Biochemist: The target is a Crp/Fnr family transcriptional regulator from Moorena.

Target sequence: MSQSYRLSEAIVCHLRQTEELLSIIRTPRVSQRLQQFLSWLARKFGRPVCSGQLIDIPVTHQELAEMIGTTRVTITRLIKQFEEEGIISRPRRYCIVLRDCSEI

Starting binder: MSDEEKYEKFLKNFLEVMRIAGKLLDEAIEYMKKKGVSKKDVENFEFAAKAAGIINSKIAGAKNFKQLLRRLKPYYSDLEGDVEEFFGQ

Computed backbone of the complex, before any changes:
């Protein structure tokens, strides 16, 4: 452990992640915050699929609420709204695809 | 070295980075409180640090080395080079 890894690059990357998330947290409207956060997740963890970017890590509604500073109930309502508006799709439970606006 | 051995060693190292970074963020938060930084600014930073911690736990939940590297790629300027350096020592 004392010499098994160089820490400087990893710590800088970790701090940069926190800075990016802080920018999202400071966005005043929760709906915009969730949209920005889902876009951020798709940029970091997205895997291309036919309809957009599959977010390739599992996140619960409770975890989303904790990460963007709102309630699970609000997340559940907004996720349903985003799905109805075509911003996302949920091909199976715990699976979110951020739809590509250029897919038409 | 087998991919399973690479996975275990690299994951252990990533978990240590997470632990160190988390400790540093906790200390920064406590310092901000002592220095009278606004409550709203402290709260925003606390949420960002918590969100980062949740994301890091999802990265650490990778099932194998290939998935771990895919999840780590956006956080490293040259992940392939960092992996080579890690195992070349």

Structural biologist: All structures and outcomes here are computed predictions, with no lab measurement behind them.

Biochemist: Would Phe10Gln make the binder better?

Structural biologist: Probably not; it looks far worse. Phe10, in helix 1, has no lasting target contact, yet the mutant cannot be placed reliably. The ring may support the binder's own fold.

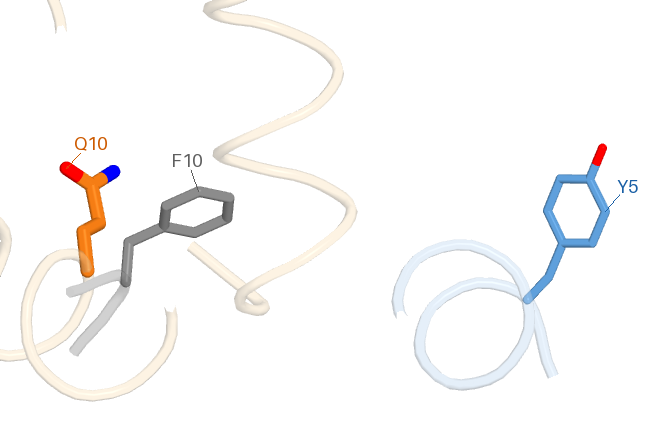
Phe10Gln near target Tyr5, with the old side chain gray, the new one orange and target residues blue. These views use one predicted model apiece and draw its polar contacts as dashes; the text follows the consensus of the predictions, so the two can differ.

Biochemist: With Ala49Lys, does the binder hold on any differently?

Structural biologist: Yes, its predicted hold is far weaker. Ala49, in helix 2, just grazes target Thr18, and lysine leaves no convincing complex. A long, charged side chain may not fit there.

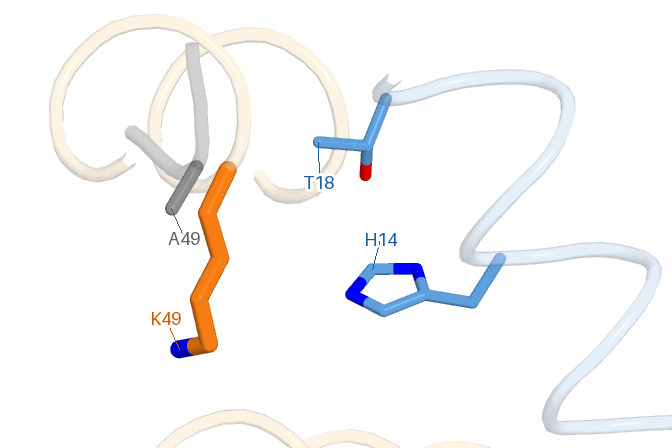
Ala49Lys with target His14 and Thr18.

Biochemist: Suppose Phe47Gln were present. Would this be a poorer binder?

Structural biologist: No, a better one is predicted, and it becomes the parent sequence. On helix 2, phenylalanine lies against target Ile25 and Gly69. Glutamine keeps the Ile25 contact and hydrogen-bonds to the target backbone at Glu66 and Met67, so this spot seems to suit a polar tip.

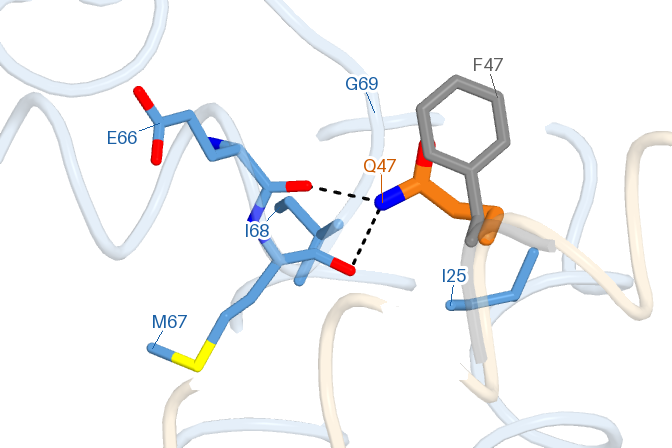
Phe47Gln with target Ile25, Glu66, Met67 and Gly69.

Biochemist: Would Leu25Ile improve on that?

Structural biologist: Probably not; it looks unchanged, so leucine stays. Both isomers reach from helix 1 to target Leu15 and Thr18.

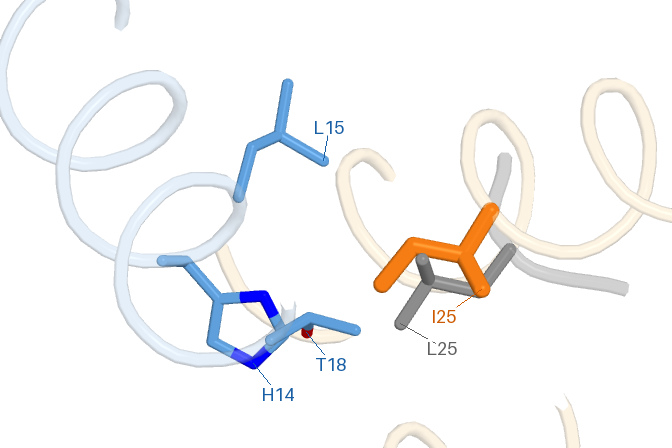
Leu25Ile with target Leu15 and Thr18.

Biochemist: Does swapping in Glu16Arg alter the hold?

Structural biologist: Not really; the prediction is much as before. Glu16, in helix 1, has no regular target partner, and arginine only brushes target Leu7, so charge seems unimportant here.

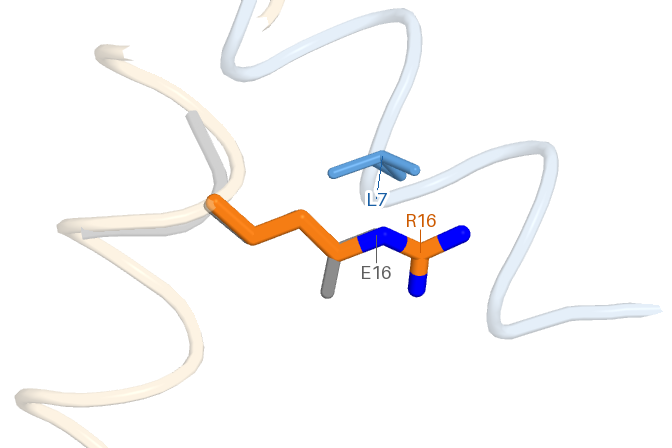
Glu16Arg with target Leu7.

Biochemist: Would Gln47Val/Ile54Tyr make a poorer binder?

Structural biologist: Yes, a far poorer one is predicted, with no dependable placement. Valine cannot make Gln47's hydrogen bonds, and tyrosine may crowd target Glu66 and Met67, where Ile54 of helix 2 rests. Either change could be responsible.

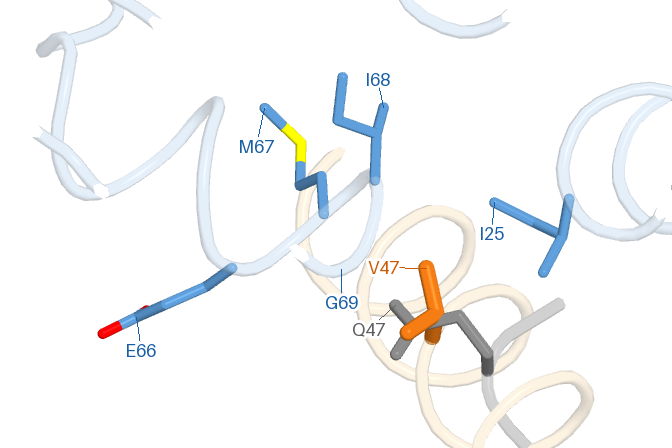
Gln47Val with target Ile25, Glu66 and Met67.

Biochemist: Would Arg71Ala help?

Structural biologist: Probably not; it looks far worse. Arg71, in helix 3, skims target Phe45, Asp56, Ile57 and Pro58, while alanine grazes only Phe45. Binder Phe14 and Val17 also lose target His14. Such light contacts hardly explain so large a drop.

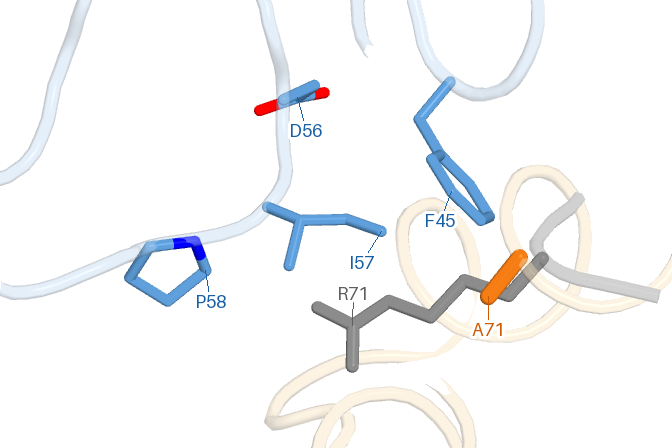
Arg71Ala with target Phe45, Asp56, Ile57 and Pro58.

Biochemist: If we swap in Gln47Lys, is the hold any different?

Structural biologist: Not in the prediction, so glutamine stays. Lysine keeps target Ile25 but lacks the backbone hydrogen bonds. A flexible stem with a polar end may therefore matter more than those particular bonds.

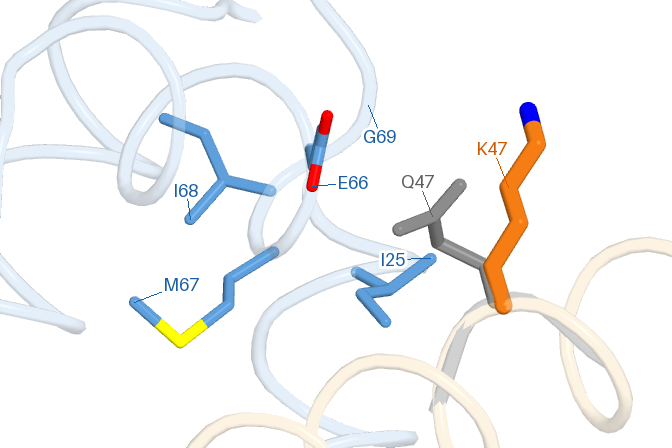
Gln47Lys with target Ile25, Glu66 and Met67.

Biochemist: Suppose Asn56Gln were present. Would binding suffer?

Structural biologist: No, it is modelled as about equally good. This helix 2 residue's hydrogen bond to target His14 fades to a glancing contact, suggesting that the bond is dispensable.

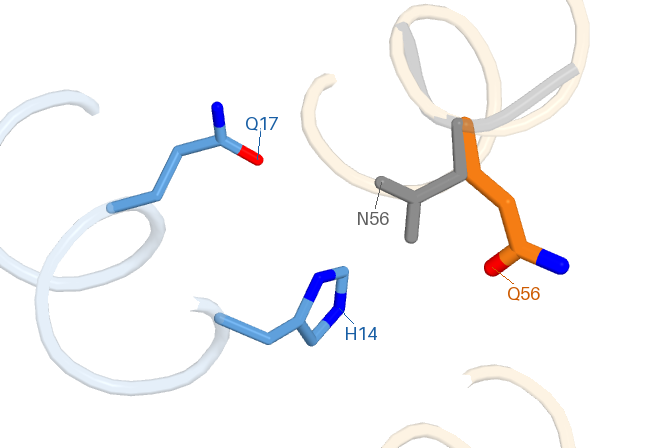
Asn56Gln with target His14 and Gln17.

Biochemist: Would Ala52Glu/Gly81Val make the binder better?

Structural biologist: Probably, yes, and both changes enter the parent sequence. Ala52, in helix 2, scarcely reaches target Gln17, Thr18 and Leu21. Glutamate hydrogen-bonds to target His14 and Thr18 and leans on Leu21, matching a partly polar, partly greasy patch. In the binder's loop, Val81 brushes target Glu9, where glycine has no steady contact. Neither change can be credited alone.

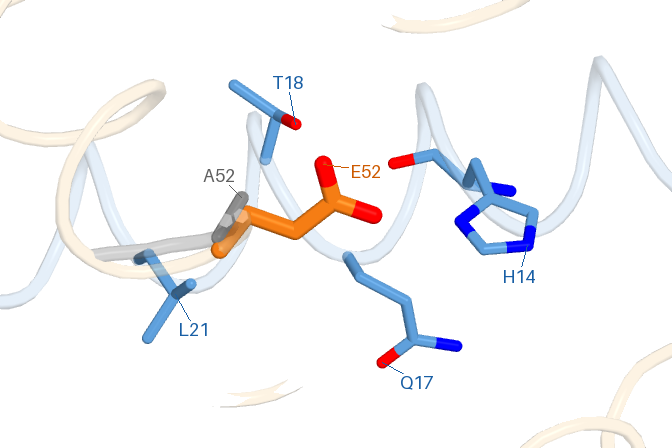
Ala52Glu with target His14, Gln17, Thr18 and Leu21.

Biochemist: Does Glu52Asp/Asn56Tyr hold the target any differently?

Structural biologist: Yes, it is predicted to hold less well. The shorter aspartate bonds to target His14 and Gln17 but gives up Thr18 and Leu21. Tyrosine presses against His14, which asparagine only grazes. Lost reach or added bulk could be the cause.

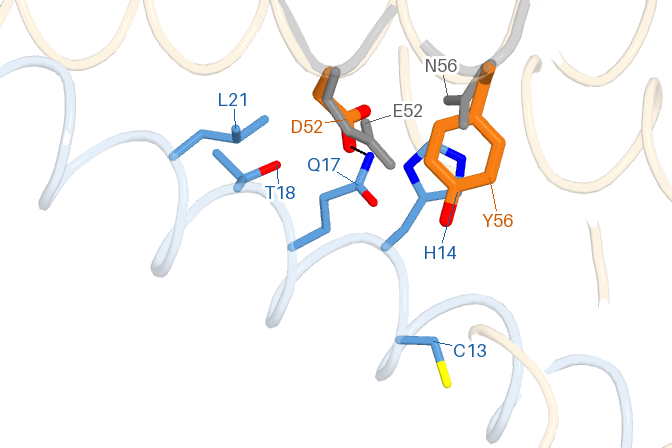
Glu52Asp/Asn56Tyr with target His14, Gln17, Thr18 and Leu21.

Biochemist: Would Ala48Leu give a poorer binder?

Structural biologist: Yes, a poorer one is expected. Ala48, in helix 2, nestles against target Leu21 and Leu22. Leucine meets target Thr18, Leu21 and Ile25 instead, while binder Leu25 loses target Leu15 and Thr18. The bulk may wedge the surfaces apart.

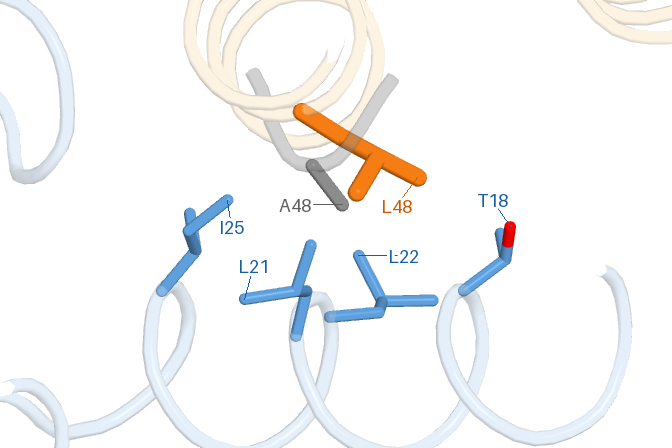
Ala48Leu with target Thr18, Leu21, Leu22 and Ile25.

Biochemist: Would Glu85Asn be an improvement?

Structural biologist: Probably not; it looks worse. Glu85, in helix 4, only skims target Gln3, and asparagine finds no lasting partner. That explains little, though contacts shift elsewhere, with binder Leu25 leaving target Leu15.

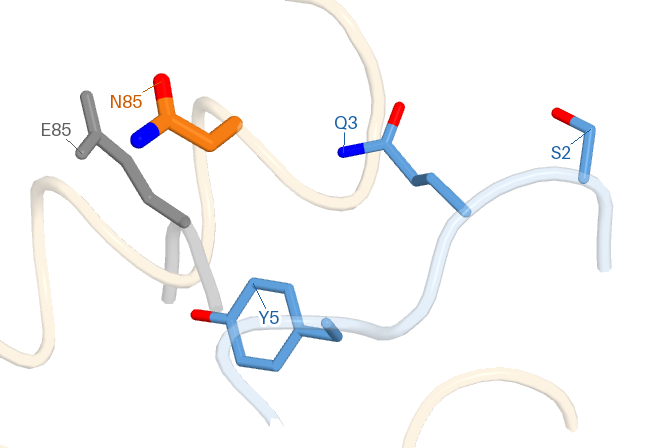
Glu85Asn with target Ser2, Gln3 and Tyr5.

Biochemist: If we swap in Leu79Asn, does the grip change?

Structural biologist: Not really; the computed grip is similar. In the binder's loop, leucine touches target Glu9 and Cys13. Asparagine keeps Cys13 and hydrogen-bonds to target Arg16, apparently an even trade.

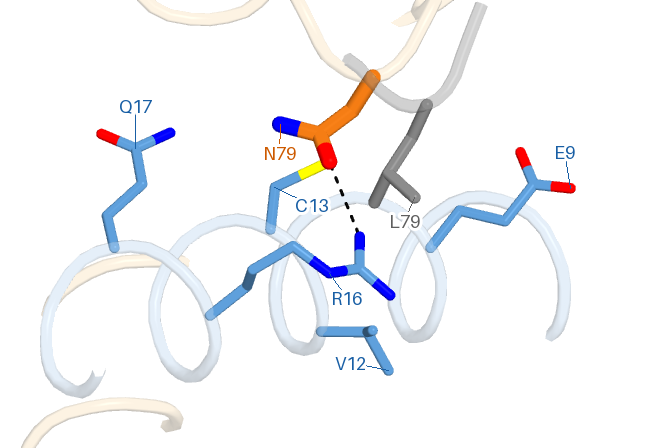
Leu79Asn with target Glu9, Cys13 and Arg16.

Biochemist: Suppose Asn13Ala/Glu52Gln were present. Would the mutant be poorer?

Structural biologist: No, it is predicted to be about as good, and the parent sequence stays. Binder position 13, in helix 1, has no steady target contact either way. Gln52 keeps target Thr18 and Leu21 without the His14 bond, so a negative charge seems optional.

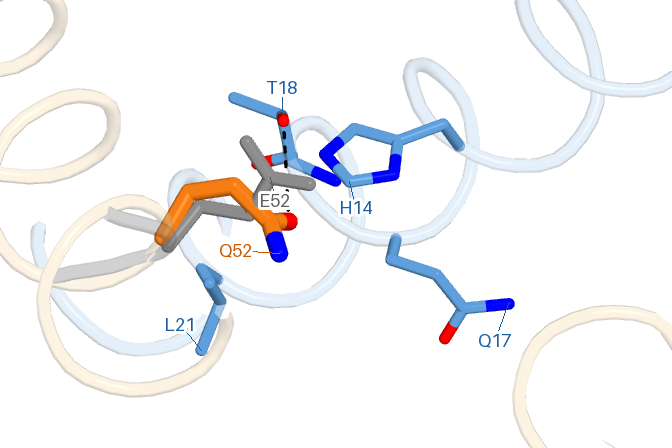
Glu52Gln with target His14, Thr18 and Leu21.

Biochemist: Would Leu24Pro make the binder better?

Structural biologist: Probably not; it looks far worse, and no trustworthy complex emerges. Leu24 makes only faint contact with target Ile11, so the likelier cause is proline breaking the backbone hydrogen bonding of helix 1.

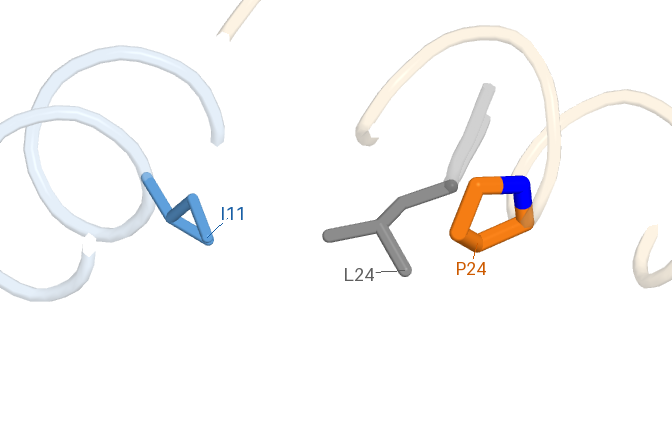
Leu24Pro with target Ile11.

Biochemist: Does Ala48Ser alter the hold?

Structural biologist: Not really, by the prediction. Like alanine, serine sits against target Leu21 and Leu22. Given the leucine mutant, small size appears to be what counts.

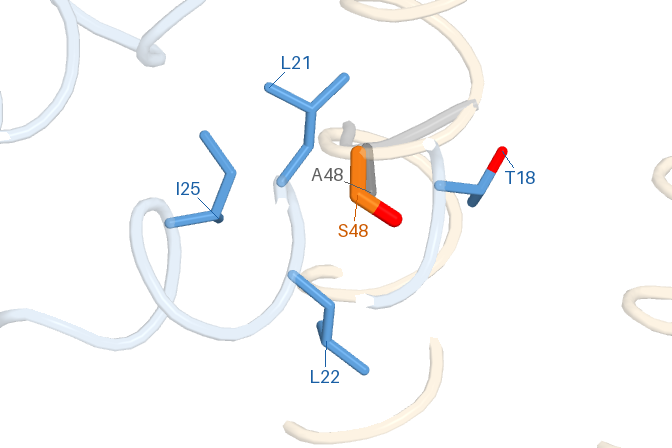
Ala48Ser with target Leu21 and Leu22.

Biochemist: Would Leu79Ser make a poorer binder?

Structural biologist: No, a better one is predicted, and it becomes the parent sequence. Serine keeps target Cys13 and releases target Glu9. Binder Glu80 and Val81 now settle against Glu9, with Glu80's backbone hydrogen-bonding to it. Since asparagine brings no gain, serine's smallness, more than its polarity, may let the loop fit better.

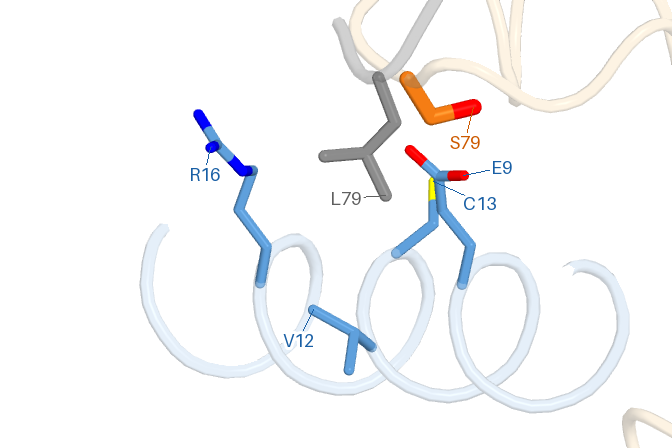
Leu79Ser with target Glu9 and Cys13.

Biochemist: Would Lys58Gln/Phe86Asn improve the binder?

Structural biologist: Probably not; it looks worse. Lys58, in helix 2, lies along target Ile57, bonds to the Pro58 backbone and forms a salt bridge with Glu63. Glutamine touches Pro58 and offers Glu63 only a hydrogen bond. Phe86, in helix 4, covers target Arg6, Leu7 and Ala10, whereas asparagine keeps just Arg6. Either loss could matter.

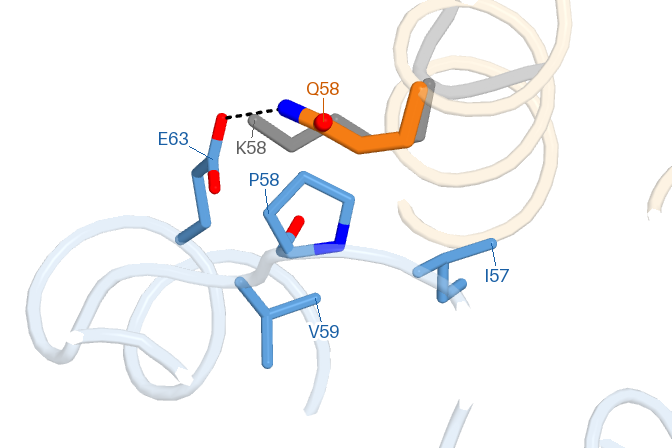
Lys58Gln with target Ile57, Pro58 and Glu63.

Biochemist: Which mutant ranks best overall?

Structural biologist: Phe47Gln/Ala52Glu/Leu79Ser/Gly81Val, predicted to be far better than the start, with a confidently modelled interface.

Its sequence: MSDEEKYEKFLKNFLEVMRIAGKLLDEAIEYMKKKGVSKKDVENFEQAAKAEGIINSKIAGAKNFKQLLRRLKPYYSDSEVDVEEFFGQ

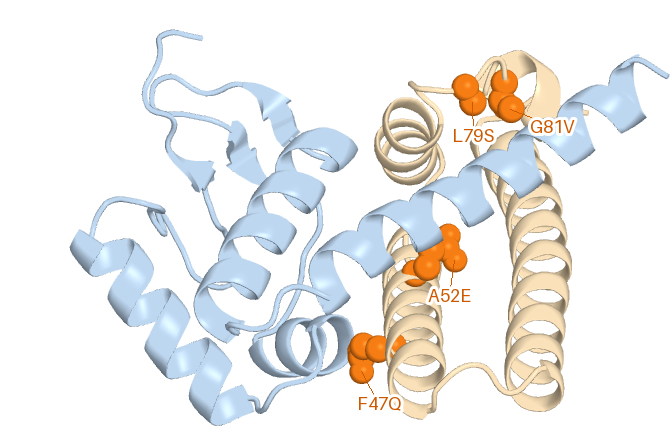
The whole final complex, with the target pale blue, the binder pale orange and side chains that differ from the start as orange spheres.

Biochemist: What does this target want from a binder?

Structural biologist: The predictions favor a nonpolar core with polar partners around it. Binder Val17, Ile20, Leu25 and Phe86 line the target helix from Leu7 to Thr18, while binder Ile55 meets target Trp40, Phe45 and Met67. Binder Lys58, Arg70 and Glu85 pair with target Glu63, Asp56 and Arg6, respectively.

On the binder, they favor a long, polar-tipped side chain at 47, a small one at 48 and serine at 79. Glutamate or glutamine at 52 does well alongside Val81. They also favor keeping Phe10, Arg71 and Glu85, even where direct contacts look sparse.

They disfavor bulk at 48, lysine at 49 and proline at 24. Gln47Val/Ile54Tyr, Glu52Asp/Asn56Tyr and Lys58Gln/Phe86Asn also look best avoided, though each is judged only as a pair.